# Side-chain replacements in a minibinder against a Synechococcus hydroxylase domain

The target was an aspartyl/asparaginyl/proline hydroxylase domain-containing protein from Synechococcus lacustris.

Target sequence: MIKYGHLDIDVRRAKLTQIKFADLHECYRQYEQLDTYYNKQNSSIWQMFDDDCPDWVWQIASRLLESLDENPGYVVSIVRIDPGNTIPNHVDAHFKVQEKYGKGKTARYLIMLEDWKSGHYYEIHNQPYIKWRKGDWTLFGSDDWHLAGNMGDEPFYSMQVTVKYD

Starting minibinder: MNEEDYRKKVLIYMEFNFKGFKVKKSEFEETKDGLLITVYVKKGEDVSKEEAEKIVKEIKEKYEIDRIYLD

Structure prediction before any mutation:
Amino acid sequence: MIKYGHLDIDVRRAKLTQIKFADLHECYRQYEQLDTYYNKQNSSIWQMFDDDCPDWVWQIASRLLESLDENPGYVVSIVRIDPGNTIPNHVDAHFKVQEKYGKGKTARYLIMLEDWKSGHYYEIHNQPYIKWRKGDWTLFGSDDWHLAGNMGDEPFYSMQVTVKYD
Amino acid sequence: MNEEDYRKKVLIYMEFNFKGFKVKKSEFEETKDGLLITVYVKKGEDVSKEEAEKIVKEIKEKYEIDRIYLD
């Protein structure tokens, strides 16, 4: 079940440029045995290690989840897609949150960290999503197919908060 | 551009990315007769010049692209 919402956030470009992004190739190595679409893509994507996560990232995740009746386990990452790069249509098994908190039902919030810029693109189940505002979010499960791309001139920043409910 | 035009655009970028190319930029110009599509690409080091020209021709036909410039 796909859900949409908004969280009023106050993050500036300067905070985003301070993130030390890692190469996506390392993430692809983890998933090669799954025979996914990740192999050999020239994409510039980052996932933050928990120990390097800035306080403002944790504050956004905390505010996002504060309305839930239970306090789920969660992990956070930030994705940067540079101009000309795409992330092909795929699903995510949510390995990291399950590794940390055990196997169970999971879901992912994807939060847009800046206002939409021409050429930035996202979709779930072949439904395009563009013209978003900073703080708009989507919630989807581990069996929900999605993709992203950057056909513009500026980096596309989003935050992923992946939760384990049970 | 509407959502379907953006979707066509991302599919073109994704196809080139899968085939070992980097898309440098693209121009989608709205006209009375439809979109006029121009794409600028650079081949990766793993793709020969001959294979690159073949791939460009195939993608151009598949997505009805009007012009492709191979760097």
């Amino acid at each position: 079940m796909i859900k949409y919402g908004h969280l009023d956030i106050d993050v500036r470009r300067a905070k985003l440029t301070q993130i030390k992004f890692a190469d996506l190739h390392e993430c692809y190595r983890q998933y090669e045995q799954l025979d996914t679409y990740y192999n050999k893509q020239n994409s510039s994507i980052w996932q933050m290690f928990d120990d390097d996560c800035p306080d403002w990232v944790w504050q956004i995740a905390s505010r996002l989840l504060e309305s839930l009746d239970e306090n789920p386990g969660y992990v956070v990452s930030i994705v940067r897609i540079d101009p000309g790069n795409t992330i092909p249509n795929h699903v995510d098994a949510h390995f990291k949150v399950q590794e940390k908190y055990g196997k169970g039902k999971t879901a992912r919030y994807l939060i847009m960290l800046e206002d939409w810029k021409s050429g930035h693109y996202y979709e779930i189940h072949n439904q395009p999503y563009i013209k978003w505002r900073k703080g708009d979010w989507t919630l989807f499960g581990s069996d929900d197919w999605h993709l992203a791309g950057n056909m513009g001139d500026e980096p596309f920043y989003s935050m992923q908060v992946t939760v384990k409910y049970d | 551009m509407n959502e379907e035009d953006y979707r066509k655009k991302v599919l073109i970028y994704m196809e080139f990315n899968f085939k070992g190319f980097k898309v440098k930029k693209s121009e989608f110009e709205e006209t009375k007769d439809g979109l006029l599509i121009t794409v600028y690409v650079k081949k990766g080091e793993d793709v020969s010049k001959e294979e690159a020209e073949k791939i460009v021709k195939e993608i151009k036909e598949k997505y009805e692209i009007d012009r492709i410039y191979l760097d």

All structures and effects on binding described here were computed from models of the complex, and none was measured.

## R7I, K9L and F18V

All three replacements lay in the binder's first helix. Arg7 packed against the target's Tyr121, formed a salt bridge with Glu123 and hydrogen-bonded to Asn126. Lys9 rested on target Met151, while Phe18 had no consistent partner.

Predicted binding was sharply reduced, and the starting sequence remained the working design. Ile7 touched target Tyr121 and Pro128, Leu9 stayed on Met151, and Val18 grazed Pro88. The binder's Val10 also lost target Leu147. Removing arginine's polar links was a plausible cause, though the mutant did not isolate it.

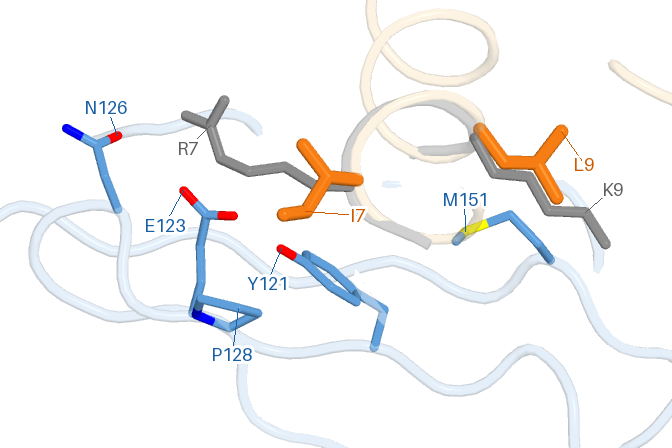
R7I and K9L near target Tyr121, Glu123, Asn126, Pro128 and Met151, with old side chains in gray, new ones in orange and target residues in blue. Throughout, dashed lines are the polar contacts of just the one model drawn; the text follows the consensus of the predictions, so the two can differ.

## F18I

Here Phe18, the helix residue with no lasting target contact, was replaced alone.

Predicted affinity increased, and F18I was carried into the working design. Ile18 only brushed the target's Tyr37, too little to explain the gain. A smaller aliphatic side chain may have let the helix settle more comfortably.

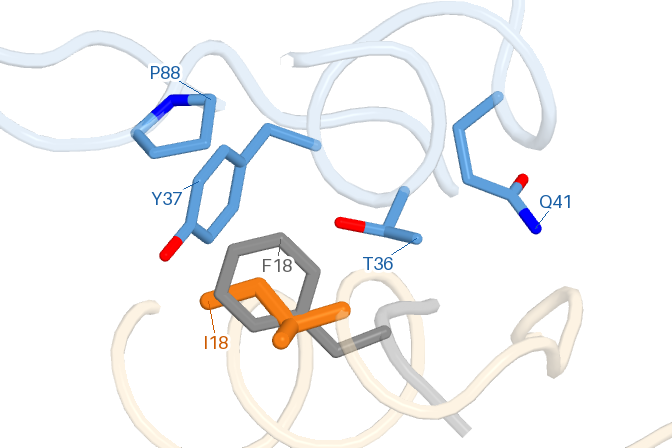
F18I with target Thr36, Tyr37, Gln41 and Pro88.

## Y6L, V10T and N17R

Along the binder's helix, Tyr6 packed against target Trp116, Tyr121 and Ile130, and Val10 against Tyr121, Leu147 and Met151. Asn17 touched target Gln41 and hydrogen-bonded to the Thr86 side chain and the backbone of Gly84 and Thr86.

Predicted binding was essentially unchanged, so the working design stood. Leu6 lay against target Gly119, Tyr121 and Met151, Thr10 kept only Tyr121, and Arg17 reached Asn42. The binder's Arg7 lost its hydrogen bond to target Asn126. The new packing may have offset the losses, but the individual effects could not be separated.

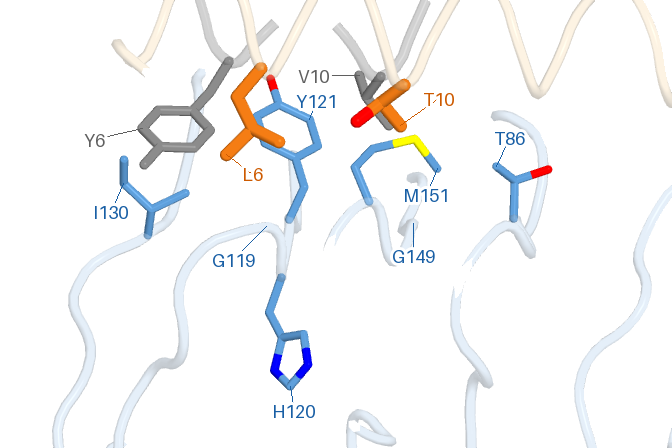
Y6L and V10T beside target Thr86, Gly119, Tyr121, Ile130 and Met151.

## E3I, Y13L and K22A

On the helix, Glu3 contacted the target's Pro128 and Ile130, and Tyr13 covered Gly84 and Met151. Lys22, in the binder's first strand, skimmed target Gln41, Pro83, Gly84 and Asn85.

This mutant underperformed badly in silico. Ile3 kept the same partners, Leu13 traded target Met151 for Thr86, and Ala22 fell out of contact. Elsewhere, binder Tyr6 lost target Ile130, Val10 lost Leu147, and Asn17 lost its bond to the Gly84 backbone. Such scattered losses suggested that the whole helix sat less well.

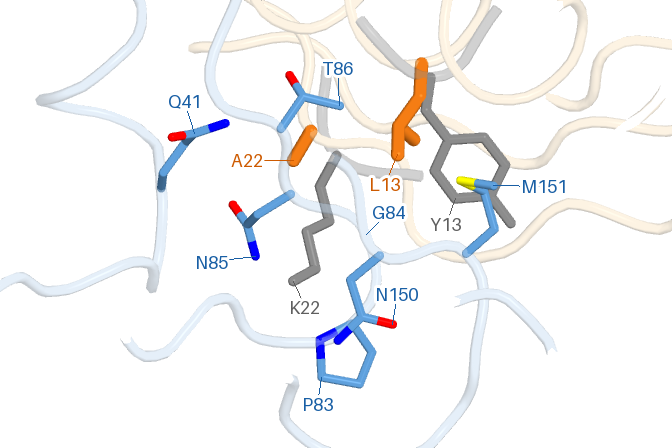
Y13L and K22A with target Gln41, Pro83, Gly84, Asn85, Thr86 and Met151.

## F21V

Phe21, also in the binder's first strand, made only glancing contact with the target's Gln41.

With valine there, predicted affinity decreased. Val21 had no regular target contact, and binder Asn17 lost its hydrogen bond to the backbone of target Thr86, although binder Tyr6 gained one to target Ser118. The phenyl ring may have mattered indirectly, by supporting the binder's structure near Asn17.

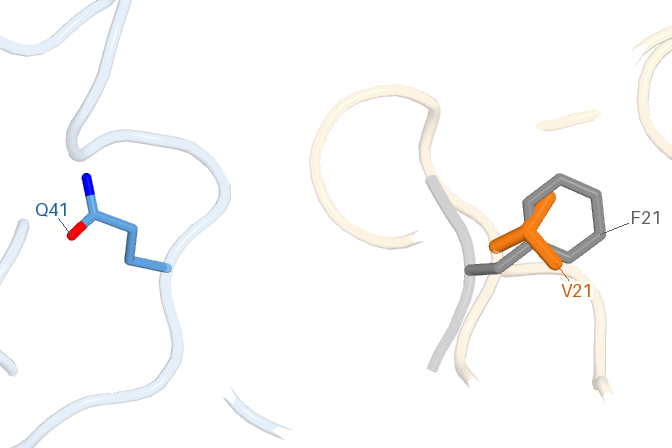
F21V beside target Gln41.

## K22R

This replacement kept the positive charge of Lys22, which lay lightly against target Gln41 and the stretch from Pro83 to Asn85.

The mutant underperformed the working design in silico. Arg22 left those partners and just reached the target's Asn42. Charge alone was apparently insufficient, and the slimmer lysine may have fitted this edge better, though such faint contacts offered little to go on.

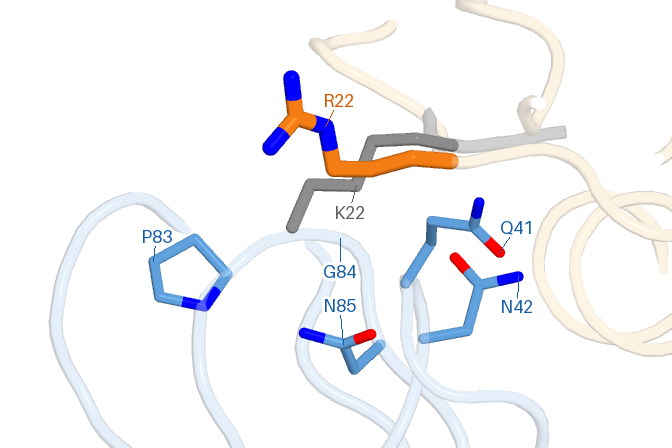
K22R with target Gln41, Asn42, Pro83, Gly84 and Asn85.

## N17H

The binder's Asn17, which leaned on target Gln41 and hydrogen-bonded to Gly84 and Thr86, became histidine.

Predicted binding fell steeply, and the complex could no longer be modelled with confidence. A small amide can both donate and accept hydrogen bonds close to an exposed strand, and a rigid imidazole probably could not reproduce that geometry. The arginine tolerated in the earlier triple mutant was larger, but flexible enough to bend away.

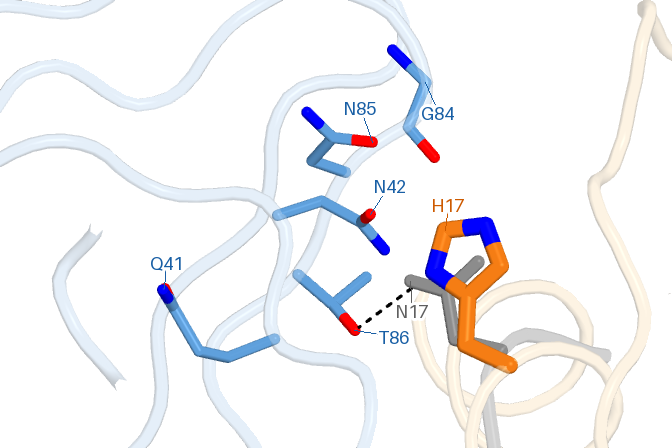
N17H near target Gln41, Asn42, Gly84, Asn85 and Thr86.

## Y6F, N17T and K22E

These replacements spanned the interface. Tyr6 sat against the target's Trp116, Tyr121 and Ile130, Asn17 bonded to Gly84 and Thr86, and Lys22 skirted Gln41 and Pro83 through Asn85.

The result was a large decrease in predicted affinity, with no reliable binding arrangement to inspect. Threonine may have been too short to make asparagine's bonds, but the missing hydroxyl at position 6 or the reversed charge at 22 could also have contributed.

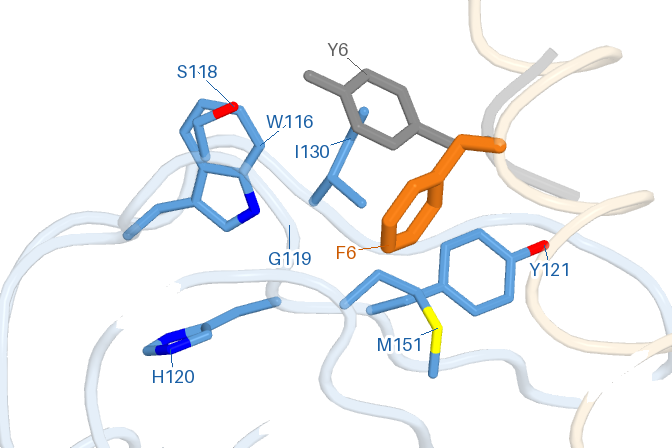
Y6F with target Trp116, Ser118, Tyr121, Ile130 and neighboring residues.

## E3R

Near the start of the binder's helix, Glu3 packed against target Pro128 and Ile130.

Reversing its charge greatly reduced predicted binding. Arg3 held on to target Pro128 but lost Ile130, a small change for so large an effect. Glutamate generally stabilizes the amino end of a helix, and arginine might also have repelled the binder's Arg7 one turn away. Neither explanation was evident from the contacts.

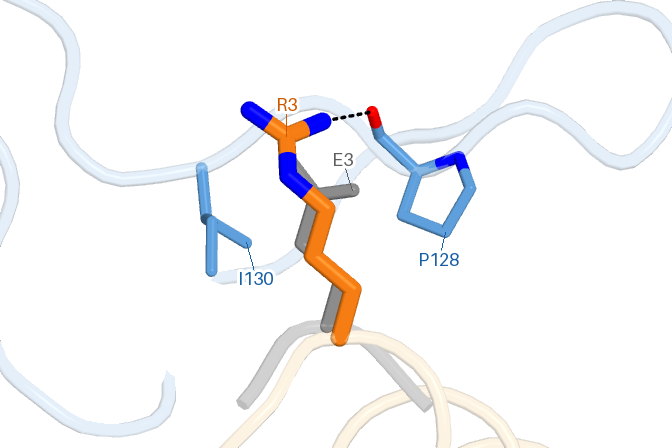
E3R next to target Pro128 and Ile130.

## V10I, N17Q and K22H

Val10 sat among the target's Tyr121, Leu147 and Met151. Asn17 made its hydrogen bonds to Gly84 and Thr86, and Lys22 lightly touched Gln41 and Pro83 through Asn85.

Predicted affinity went down. Ile10 gained target Thr86 and Gly149 but lost Leu147, and His22 packed on Gly84. Gln17 kept the bonds to target Thr86 while exchanging the backbone of Gly84 for that of Lys40. The longer amide could therefore still engage the strand, and the contacts did not reveal which replacement was costly.

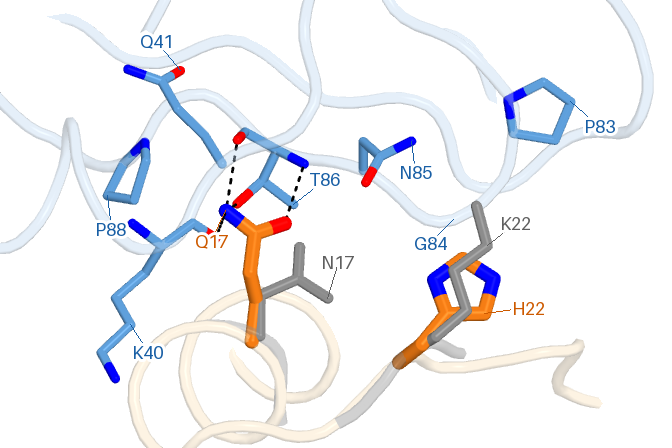
N17Q and K22H with target Lys40, Gln41, Pro83, Gly84 and Thr86.

## Y13N

The ring of the binder's Tyr13 lay across target Gly84 and Met151.

With asparagine in its place, the mutant underperformed by a wide margin in silico and had no dependable placement on the target. Glycine leaves a flat patch of backbone exposed, and methionine packs well against aromatic rings. A short polar side chain probably could not cover both, much as Leu13 had missed Met151 earlier.

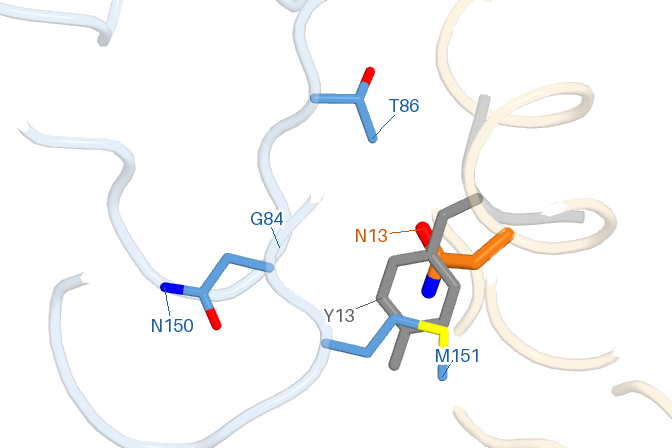
Y13N near target Gly84, Thr86, Asn150 and Met151.

## Y13R, N17L and F21L

All three original residues faced the same region of the target: Tyr13 on Gly84 and Met151, Asn17 bonded to Gly84 and Thr86, and Phe21 at the fringe by Gln41.

Predicted binding was severely reduced, and the model gave no trustworthy complex. Arginine lacked tyrosine's aromatic ring, and a leucine side chain could make none of asparagine's hydrogen bonds. Each position had already proved sensitive alone, so the cost may have been shared.

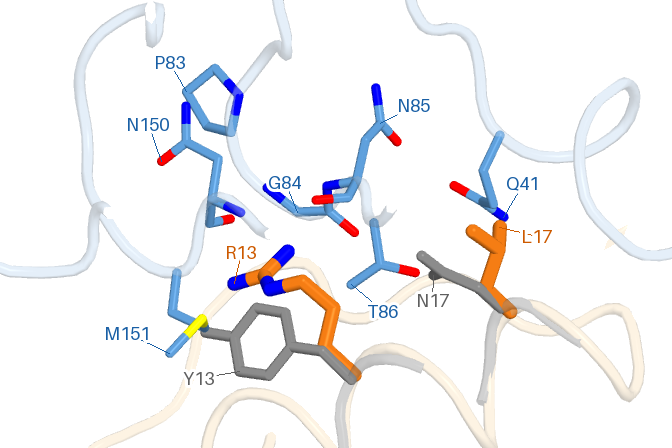
N17L and Y13R, overlaid on the earlier design's pose, with target Gln41, Gly84, Thr86 and Met151.

## Y6N, V10W and N17H

Tyr6 and Val10 shared the target's Tyr121, with the former also on Trp116 and Ile130 and the latter on Leu147 and Met151. Asn17 supplied the bonds to target Gly84 and Thr86.

Predicted affinity dropped heavily, and the binder's position was left uncertain. Since N17H had done as much by itself, this mutant said little about a small polar residue at position 6 or a bulky indole at 10.

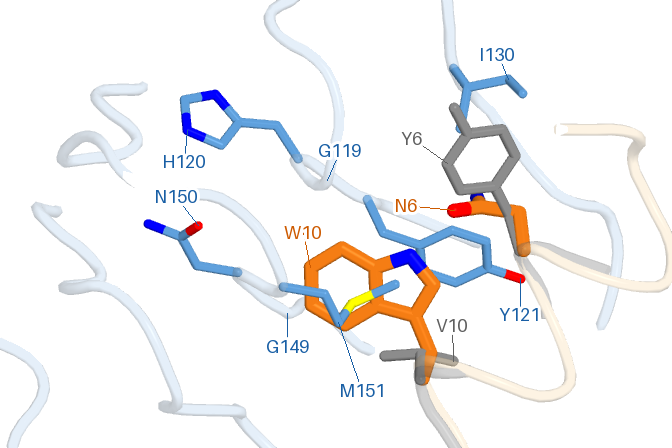
V10W and Y6N, superposed on the earlier design's pose, near target Tyr121, Ile130, Gly149 and Met151.

## N17Y

Tyrosine replaced the binder's Asn17, the residue that touched target Gln41 and bonded to Gly84 and Thr86.

In silico, the mutant fell far behind the working design, without a credible docked structure. As with histidine, a stiff ring probably crowded the target strand, and the hydroxyl would have been too far out to stand in for the amide.

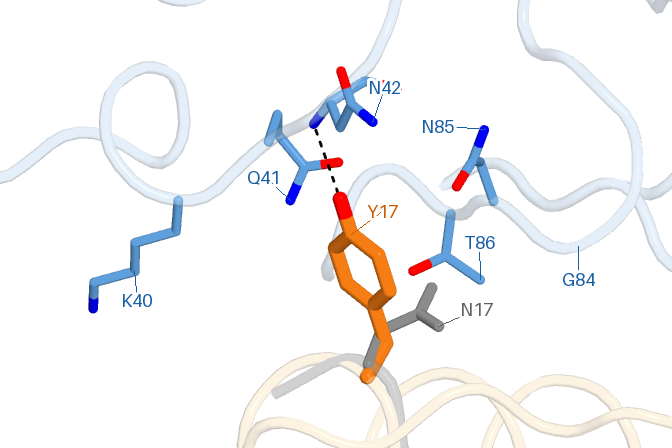
N17Y with target Lys40, Gln41, Asn42, Gly84, Asn85 and Thr86.

## M14R, N17R and D46R

Met14 packed against the target's Thr86 and Pro88, and Asn17 bonded to Gly84 and Thr86. Asp46, in a binder loop, formed a salt bridge with target Lys40.

Predicted binding was much reduced, and no convincing complex emerged. Arg17 had been tolerated in another combination, which cast suspicion on the other replacements or their combined charge. Arg46 would have put a positive charge opposite target Lys40, and Arg14 a long charged group against Pro88.

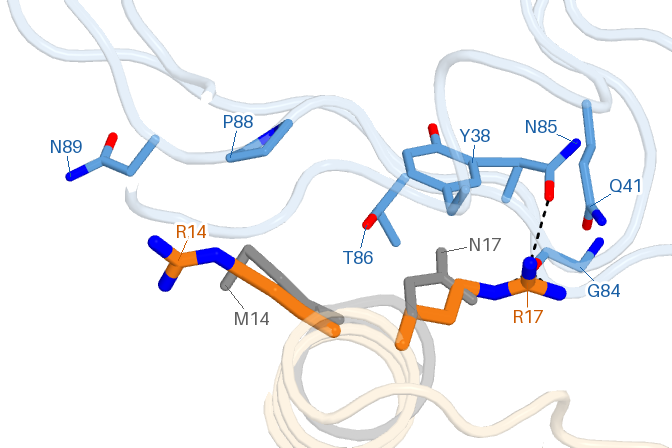
N17R and M14R near target Tyr38, Gln41, Gly84, Thr86, Pro88 and Asn89.

## Y6F

This replacement removed only the hydroxyl of binder Tyr6, whose ring packed against target Trp116, Tyr121 and Ile130.

Predicted affinity decreased. Phe6 kept all the same partners, so the contacts did not account for the loss. The hydroxyl had reached target Ser118 in the F21V mutant and may have offered a similar polar interaction here, although the working design showed no such bond.

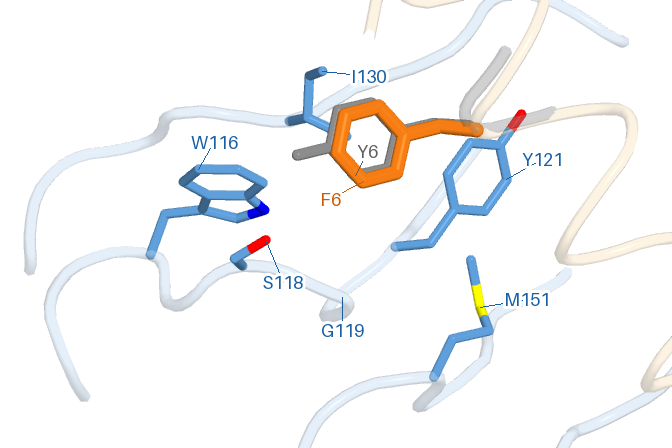
Y6F beside target Trp116, Ser118, Gly119, Tyr121, Ile130 and Met151.

## V10Y, M14S and I18L

These residues occupied successive turns of the binder's helix. Val10 touched target Tyr121, Leu147 and Met151, Met14 lay on Thr86 and Pro88, and Ile18 grazed Tyr37.

Predicted binding was improved, and all three replacements entered the working design. Tyr10 kept valine's partners, added target Thr86, Ala148 and Gly149, and hydrogen-bonded to the backbone of Ile87. Ser14 retained target Thr86, while Leu18 brushed Tyr37 and Pro88. Binder Tyr6 gained a bond to target Ser118, and Arg7 lost its earlier one to Asn126.

The tyrosine seemed to fill space that valine left empty, perhaps with the smaller serine making room one turn away. No single replacement could be credited, however.

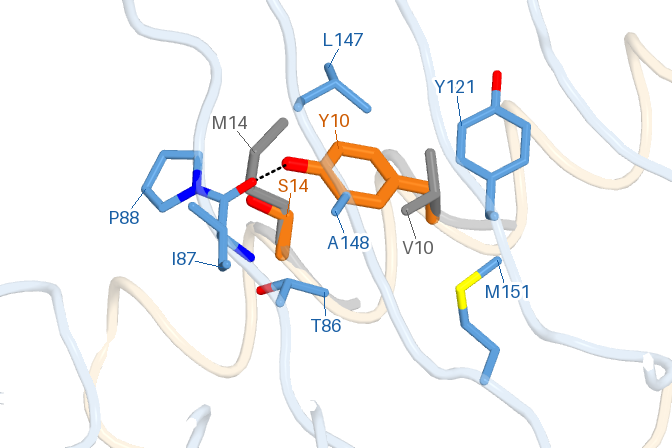
V10Y and M14S with target Thr86, Ile87, Pro88, Tyr121, Leu147, Ala148 and Met151.

## The final design

That mutant was the best overall and far outperformed the starting design in silico, with a confidently modelled interface. Its net changes were V10Y, M14S and F18L, the last reached by way of isoleucine.

Final sequence: MNEEDYRKKYLIYSEFNLKGFKVKKSEFEETKDGLLITVYVKKGEDVSKEEAEKIVKEIKEKYEIDRIYLD

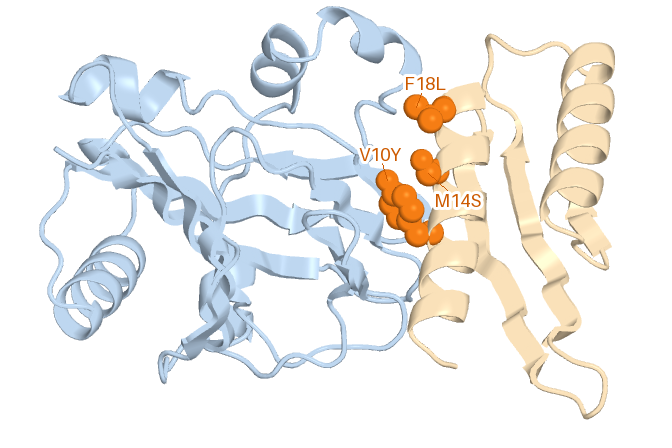
The final complex, with the target in pale blue, the binder in pale orange and side chains that differ from the start as orange spheres.

## What this target wanted from a binder

The predictions favored one helix presenting a row of tyrosines. Binder Tyr6 covered target Trp116, Tyr121 and Ile130 and bonded to Ser118. Tyr10 lay between target Thr86, Tyr121, Leu147 and Met151 and bonded to the Ile87 backbone, while Tyr13 covered Gly84 and Met151. A small residue at binder position 14 and an aliphatic one at 18 accompanied this arrangement.

Polar residues were favored on either side. Binder Asn17 bonded to target Gly84 and Thr86. Toward the other end, Glu3 rested on target Pro128 and Ile130, and Arg7 paired with Glu123 and, in the final model, bonded to the Asn126 backbone. Lys9 lay on target Met151.

The predictions argued most clearly against rings at binder position 17, a short polar residue at 13 and arginine at 3. They also favored keeping the hydroxyl of Tyr6, along with Phe21 and Lys22 despite their sparse contacts. On the weaker evidence of combined replacements, they discouraged removing Arg7 or adding positive charge at positions 14 and 46.